Designing a minibinder for a LytTR family transcriptional regulator from Eubacteriales

Target sequence: MKLELIRIAKKKDEKIQIYYKEQSSLIQRIVELVEAEDIERLEGSNDKAEKVPIKISEILYFEAVDKRVFAYLKSEVYQVHYSLSEIEHHFKSHGFVRINKSTVINIYHIETIRPELNMRVKAILDNKEFLFINRTYKRQFEKFLKERITR

Starting binder: DEAAESLLKLVKEQIESKEDSREYPVYDSPNFRFYVQVRRFPSDDEDDEKLRVTFIASTKNGDYLAFHVFISPDEDSITEAIEEFLKKVRERLQ

Predicted starting complex, target first:
Amino acid sequence: MKLELIRIAKKKDEKIQIYYKEQSSLIQRIVELVEAEDIERLEGSNDKAEKVPIKISEILYFEAVDKRVFAYLKSEVYQVHYSLSEIEHHFKSHGFVRINKSTVINIYHIETIRPELNMRVKAILDNKEFLFINRTYKRQFEKFLKERITR
Amino acid sequence: DEAAESLLKLVKEQIESKEDSREYPVYDSPNFRFYVQVRRFPSDDEDDEKLRVTFIASTKNGDYLAFHVFISPDEDSITEAIEEFLKKVRERLQ
């Protein structure tokens, strides 16, 4: 069995291709690992109070409002039962970093980063929303990006 | 009623504000505390601007309802969203 690793531009989507004759136990385990990483989910609540499994990779940011935390997706919003501190800690590997007192952003959903007046940073997301990284959080945010994007 | 007019005023004030603020203006009533946030979506076509409007109602004992809508910025759309929100509040929190 040959393994090929192909480095691509950071803007291109990564993919895994498996060429096989029979789905061996090794291939099945690789498929299970890839699917498990892609199916990592958390429980949220919609506006009808229904429980919904949320794919963590689809969350653009979390925002705290009135001691409650909401997960914002491209066009949907769910309540979650995590604090922002828990999100920072547990989902750091999924790209989540605190950008102010009430917001944790997913860096993998940022399309554009622009400097702004008053030493803020503007992040424009996949759904065209924008968020501001406050002066206090700017260094932490930039370090987080550098560790994950430029390496 | 009085809540609907107050919420409409808060939404209109946020639409007219040119500040990039993430504040949630609050309207207190005898039984509920209401939070409102309005965000604009950029559009390639200036006539296609949409708003994400978040309404939250909470009671003194901690029950709450959050209602998120994506609507056009015209007053009729905003009024309809407020009326729908208040209907849900009456049905689920009273």

Every structure here is a computed model, and every binding outcome is a prediction rather than a measurement.

Q: What does Q37L/R39L/H68T do to the starting binder?

A: It is predicted to be neutral, so the start remains the running best. L39 meets target F130 and T68 meets target V77, while L37 finds no lasting partner. The start has no reliable placement for comparison.

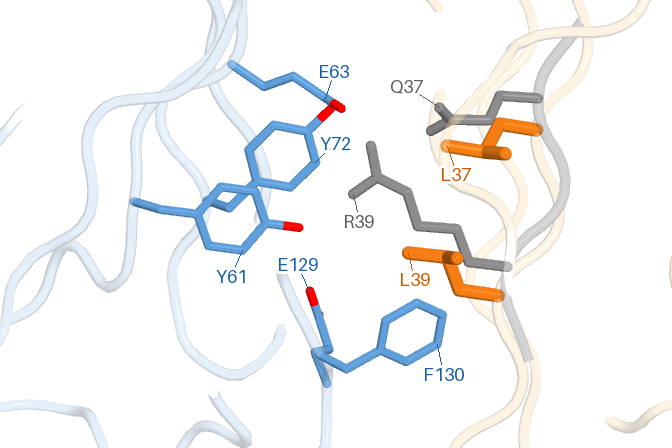
R39L and Q37L near target Y61, E63 and F130, with old side chains gray, new ones orange and target residues blue. Dashes in these pictures mark polar contacts in a single prediction; a bond that most other predictions lack is treated as absent in the text.

Q: How does Y24F/R39D/F67Y fare?

A: It comes out behind in the prediction and is dropped. The charge at binder position 39 reverses, but neither design docks convincingly, so contacts cannot explain the loss.

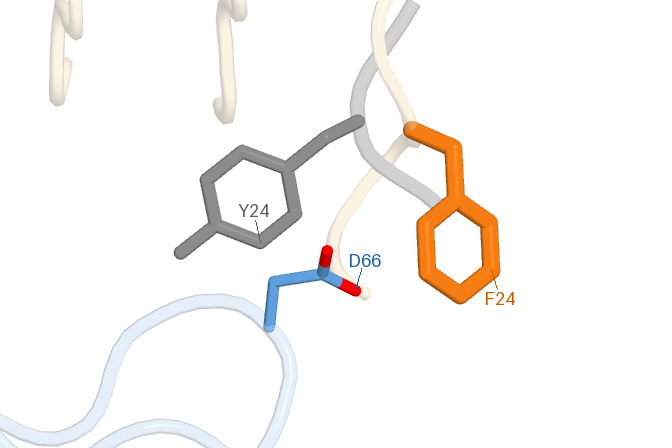
Y24F near target D66, with the old binder superimposed on the new pose.

Q: What about A3V/Y35L?

A: The modelled interface improves, and this candidate becomes the running best. The binder now has a defined placement, with L35 on its first strand against target D66. V3, in the first helix, makes no steady contact, though neither replacement is tested alone.

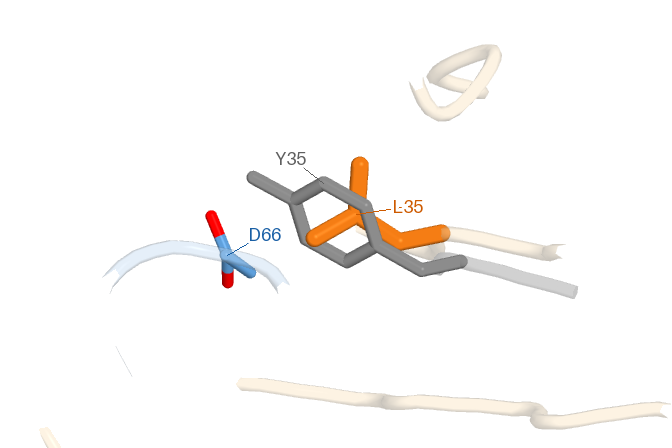
Y35L beside target D66.

Q: What follows from Q37R/R39Y on that strand?

A: A large predicted loss, and both are discarded. Binder Q37 only grazes target E63 and V65, but R39 hydrogen-bonds to target Y61 and forms a salt bridge with E63. Tyrosine cannot supply that charge, which may be why reliable docking disappears.

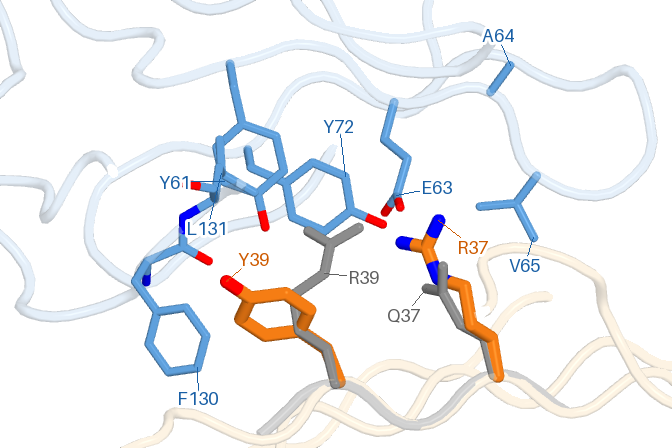
R39Y and Q37R overlaid on the earlier pose, near target Y61, E63 and V65.

Q: Does P42A/D44N/R92K change the picture?

A: The prediction is neutral, and the running best stands. Binder loop positions 42 and 44 only brush target K128, before and after. In the second helix, K92 loses arginine's hydrogen bond to the target D47 backbone, while binder F41 gains contact with K128.

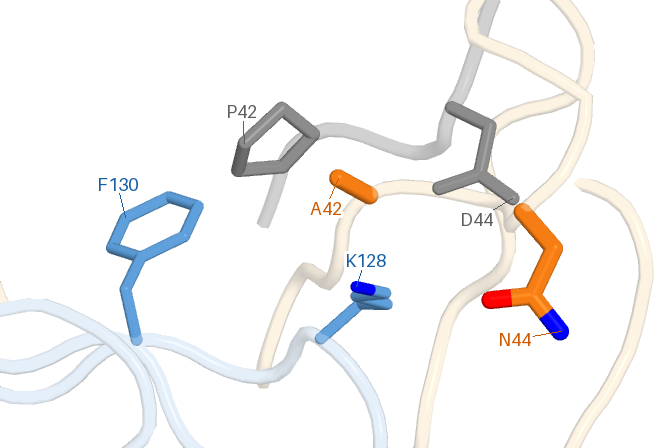
P42A and D44N near target K128 and F130.

Q: Where does R39N/F41Y land?

A: It is predicted to be deleterious and is set aside. Binder F41 lies against target E129 and R39 pairs with target E63, whereas the candidate has no dependable placement. Short, uncharged asparagine plausibly cannot stand in for arginine, though the added hydroxyl at 41 may also matter.

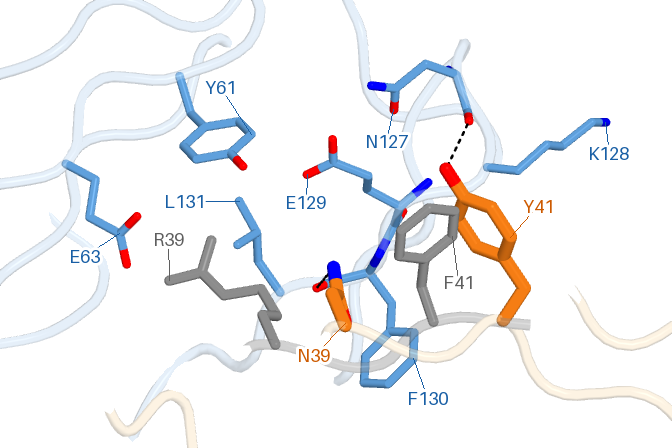
F41Y and R39N near target Y61, E63 and E129.

Q: And Y24P/R40H/Y64R?

A: The modelled interface deteriorates, so none is kept. Binder Y24 hydrogen-bonds to target E63 and covers V65, Y64 rests on target R68 and hydrogen-bonds to Q79, and R40 has no stable partner. The candidate's docking is uncertain, and the cause cannot be assigned to one replacement.

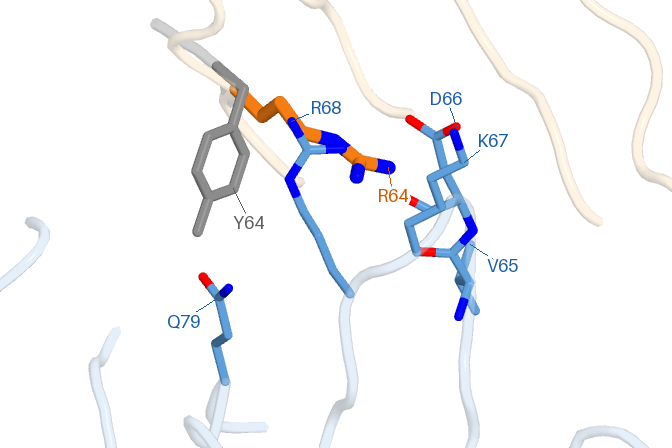
Y64R overlaid on the earlier pose, near target R68 and Q79.

Q: What happens with P42E/H68I?

A: A predicted gain makes this the running best. Where proline skims target K128 and F130, E42 forms salt bridges with target R114 and K122, contacts I124 and bonds backbone to backbone with K128. A carboxylate suits that basic patch, and removing proline frees a backbone NH. Binder positions 39 to 41 also gain contacts, while I68 keeps target V77 but loses F70.

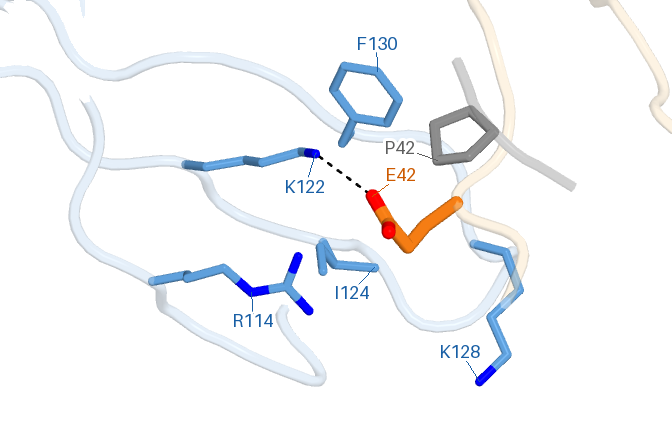
P42E among target R114, K122, I124 and K128.

Q: How does R33K/L35F/S58I/V69M compare?

A: It comes out ahead in the prediction and is carried forward. K33 preserves the salt bridge with target D66, the larger F35 moves from D66 to hydrophobic V65, and I58 leans on target R68 where serine only brushes D66. Position 69 stays out of steady contact. Added nonpolar contact may help, but so may binder D20's new salt bridge with target R120.

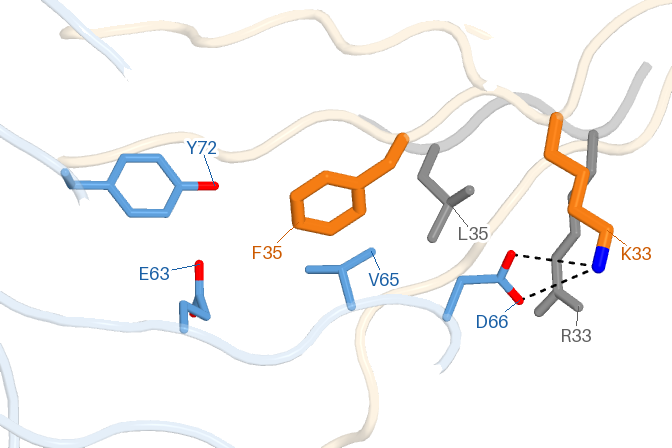
L35F and R33K near target V65 and D66.

Q: What is the effect of Y27V/R40L?

A: The pair is predicted to be beneficial and joins the running best. Binder position 27 has no lasting contact either way, and L40 keeps arginine's backbone hydrogen bond and packing with target F130. Leucine may suit that aromatic neighbour better, but the contacts do not explain the gain, and the D20 salt bridge even disappears.

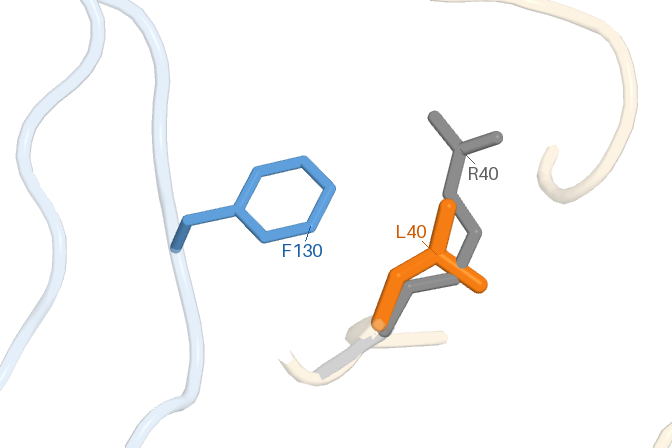
R40L beside target F130.

Q: What does E19N/D47A/Y64R bring?

A: A predicted gain, and all three are retained. Binder position 19 leaves target R120 to lie against F130 and hydrogen-bond to its backbone, and D20 regains R120. Binder position 47 remains without a steady partner. R64 merely grazes target R68, giving up tyrosine's broad contacts, by now around target S45 to D47 and V77 to Q79, and the binder shifts. Y64R also appears in an earlier predicted loss, so its effect may depend on context.

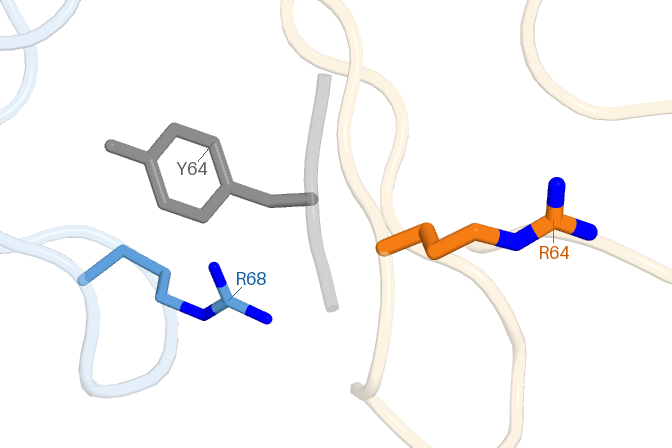
Y64R near target R68, with the old binder superimposed on the new pose.

Q: What about L65V/K88R?

A: It is neutral in the prediction and is not adopted. Binder L65 rests on target R68 and Q79, while the shorter valine only skims F70 and Q79. R88 keeps lysine's salt bridge and backbone hydrogen bond with target D47, suggesting that either positive side chain can serve.

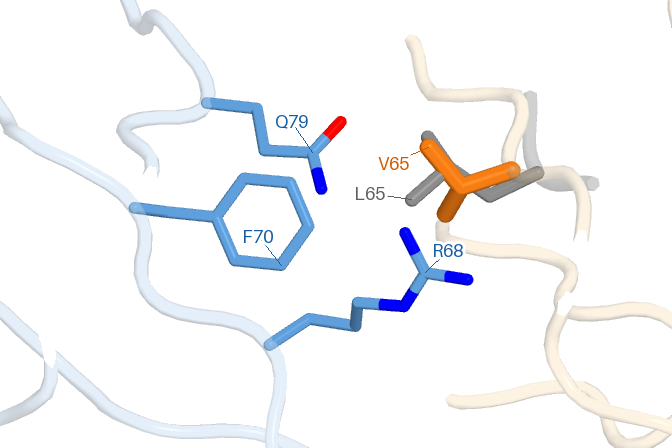
L65V near target R68, F70 and Q79.

Q: How does R22Y/F35V/R52V turn out?

A: It falls far behind in the prediction, loses reliable docking and is dropped. Binder R22 is marginal, but F35 covers target V65 and D66. R52, on the second strand, lies against target Y72, pairs with E129 and hydrogen-bonds to the L73 and K74 backbones. Valine probably lacks the reach for either role, and has no charge.

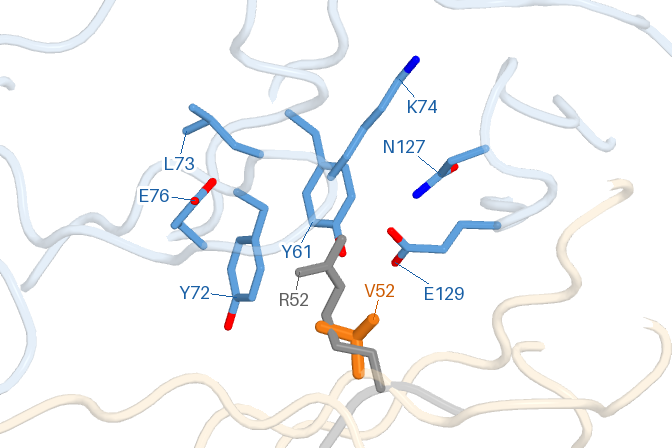
R52V overlaid on the earlier pose, near target Y72, L73, K74 and E129.

Q: What comes of D63L/F67R?

A: The modelled interface deteriorates sharply, so the running best stays. Binder position 63 is peripheral with either residue. F67, on the third strand, nestles among target N46, D47, F70, V77 and Y78, whereas arginine only grazes D47 and V77. Putting a charge into that largely hydrophobic patch is the likely cost.

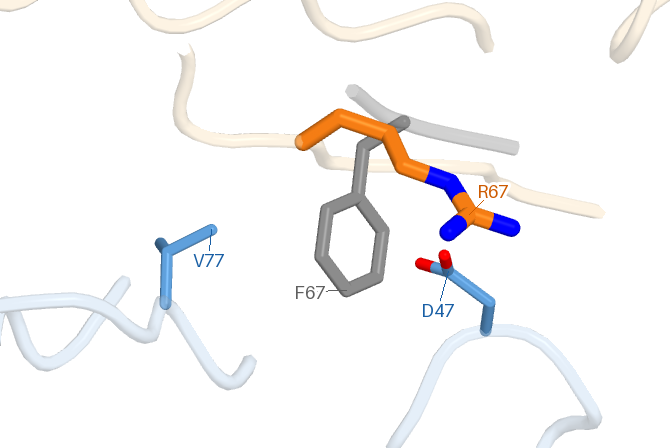
F67R near target D47 and V77, with the old binder superimposed on the new pose.

Q: And F35H/E42Y/D63W/L65N?

A: This is a large predicted loss, and nothing is kept. H35 stays on target V65 and hydrogen-bonds to E63. Y42 still hydrogen-bonds to target K122 but forfeits the salt bridges, and N65 leaves target R68 and Q79. The binder shifts, and W63, replacing a marginal aspartate, spreads across the patch around target F70 and V77. That broad contact apparently cannot offset the other changes.

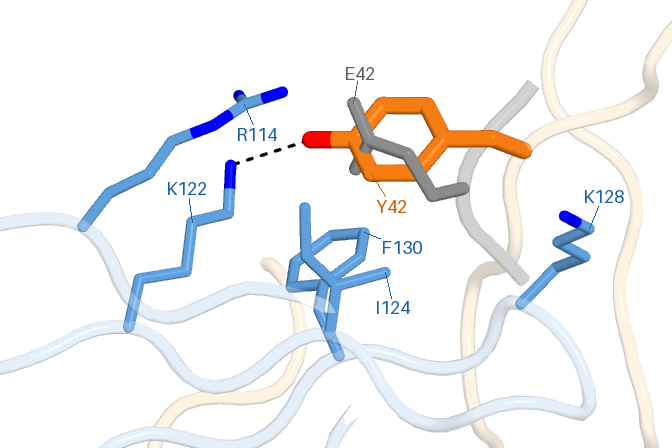
E42Y near target R114, K122, K128 and F130.

Q: Where does R39M/R64H leave things?

A: It is predicted to be strongly deleterious and is discarded, with no trustworthy placement. Binder R64 is hardly engaged, while R39 pairs with target E63 and lies along E129 and L131. Methionine offers length without charge, so the missing salt bridge is the likelier cause.

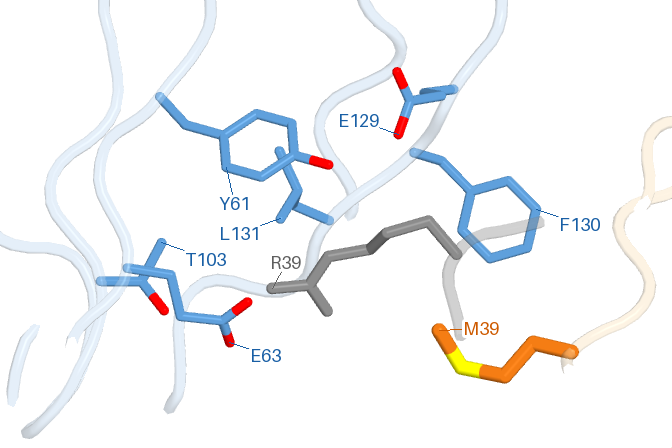
R39M overlaid on the earlier pose, near target E63, E129 and L131.

Q: What does I71A/K88R do?

A: It comes out far behind in the prediction and is rejected. A71 loses a faint contact with target K74, R88 no longer holds target D47, and binder T54 loses its hydrogen bond to target Y72. Since K88R appears in a neutral candidate, suspicion falls on I71A, perhaps because isoleucine supports the binder's own fold.

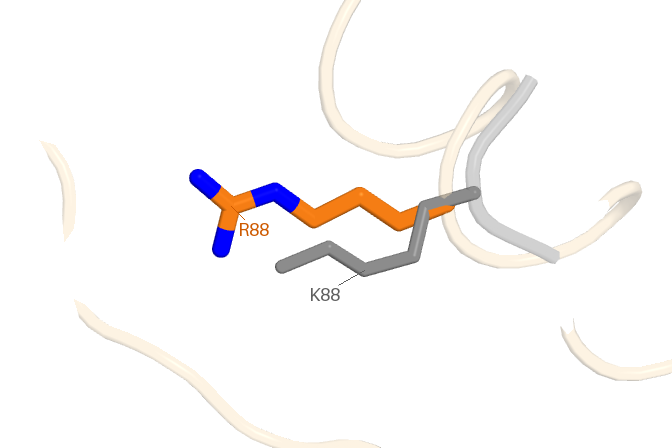
K88R, with the old binder superimposed on the new pose and no target residue close enough to draw.

Q: How does D20N/Y24A/F67Y fare?

A: The predicted effect is neutral, leaving the running best unchanged. N20 gives up the salt bridge with target R120 and takes over N19's contacts with target F130. A24 keeps target V65 but loses E63. Y67 holds most of phenylalanine's patch and adds hydrogen bonds to the target backbone, so gains and losses may cancel.

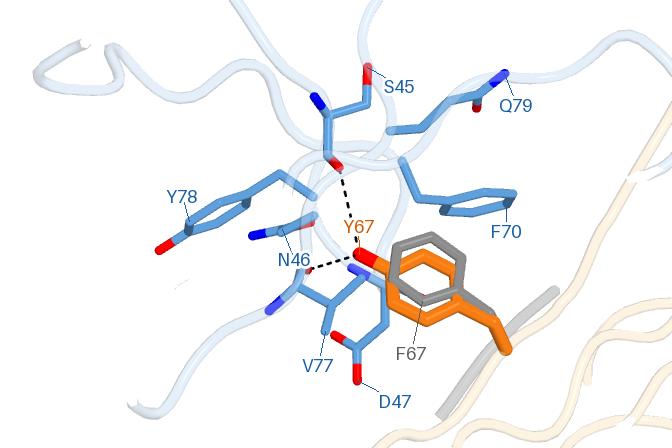
F67Y among target S45, N46, D47, F70 and V77.

The overall best is the candidate that adds E19N/D47A/Y64R to the earlier retained replacements. It is far ahead of the start in the prediction, with a confidently modelled interface.

Final binder: DEVAESLLKLVKEQIESKNDSREYPVVDSPNFKFFVQVRLFESDDEADEKLRVTFIAITKNGDRLAFIMFISPDEDSITEAIEEFLKKVRERLQ

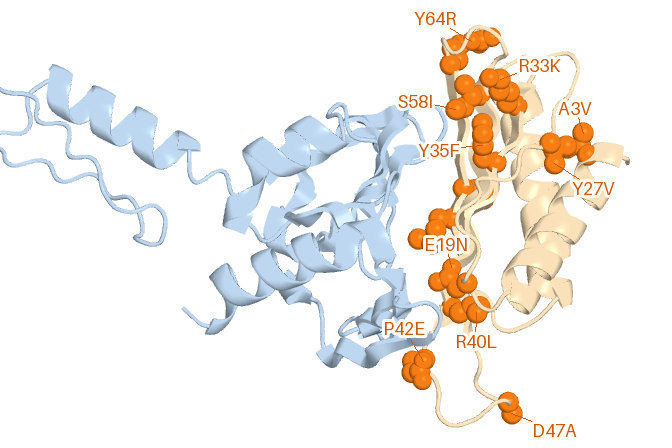
The final complex, with the target pale blue, the binder pale orange and side chains that differ from the start as orange spheres.

What does this target want from a binder? The predictions favor matched charges: arginine at binder position 39 for target E63, glutamate at 42 for target R114 and K122, arginine at 52 for target E129, and positive side chains at 33 and 88 for target D66 and D47. Backbone hydrogen bonds from binder positions 40 and 42 secure target F130 and K128, with asparagine at 19 also engaging F130.

They also favor an aromatic ring at binder position 67 against target F70 and V77, and a sizeable hydrophobic residue at 35 by target V65 and D66. They discourage removing the charges at 39, 42 or 52 once the binder is docked, placing a charge at 67, and shrinking I71. Because every candidate combines replacements, each of these preferences remains an inference.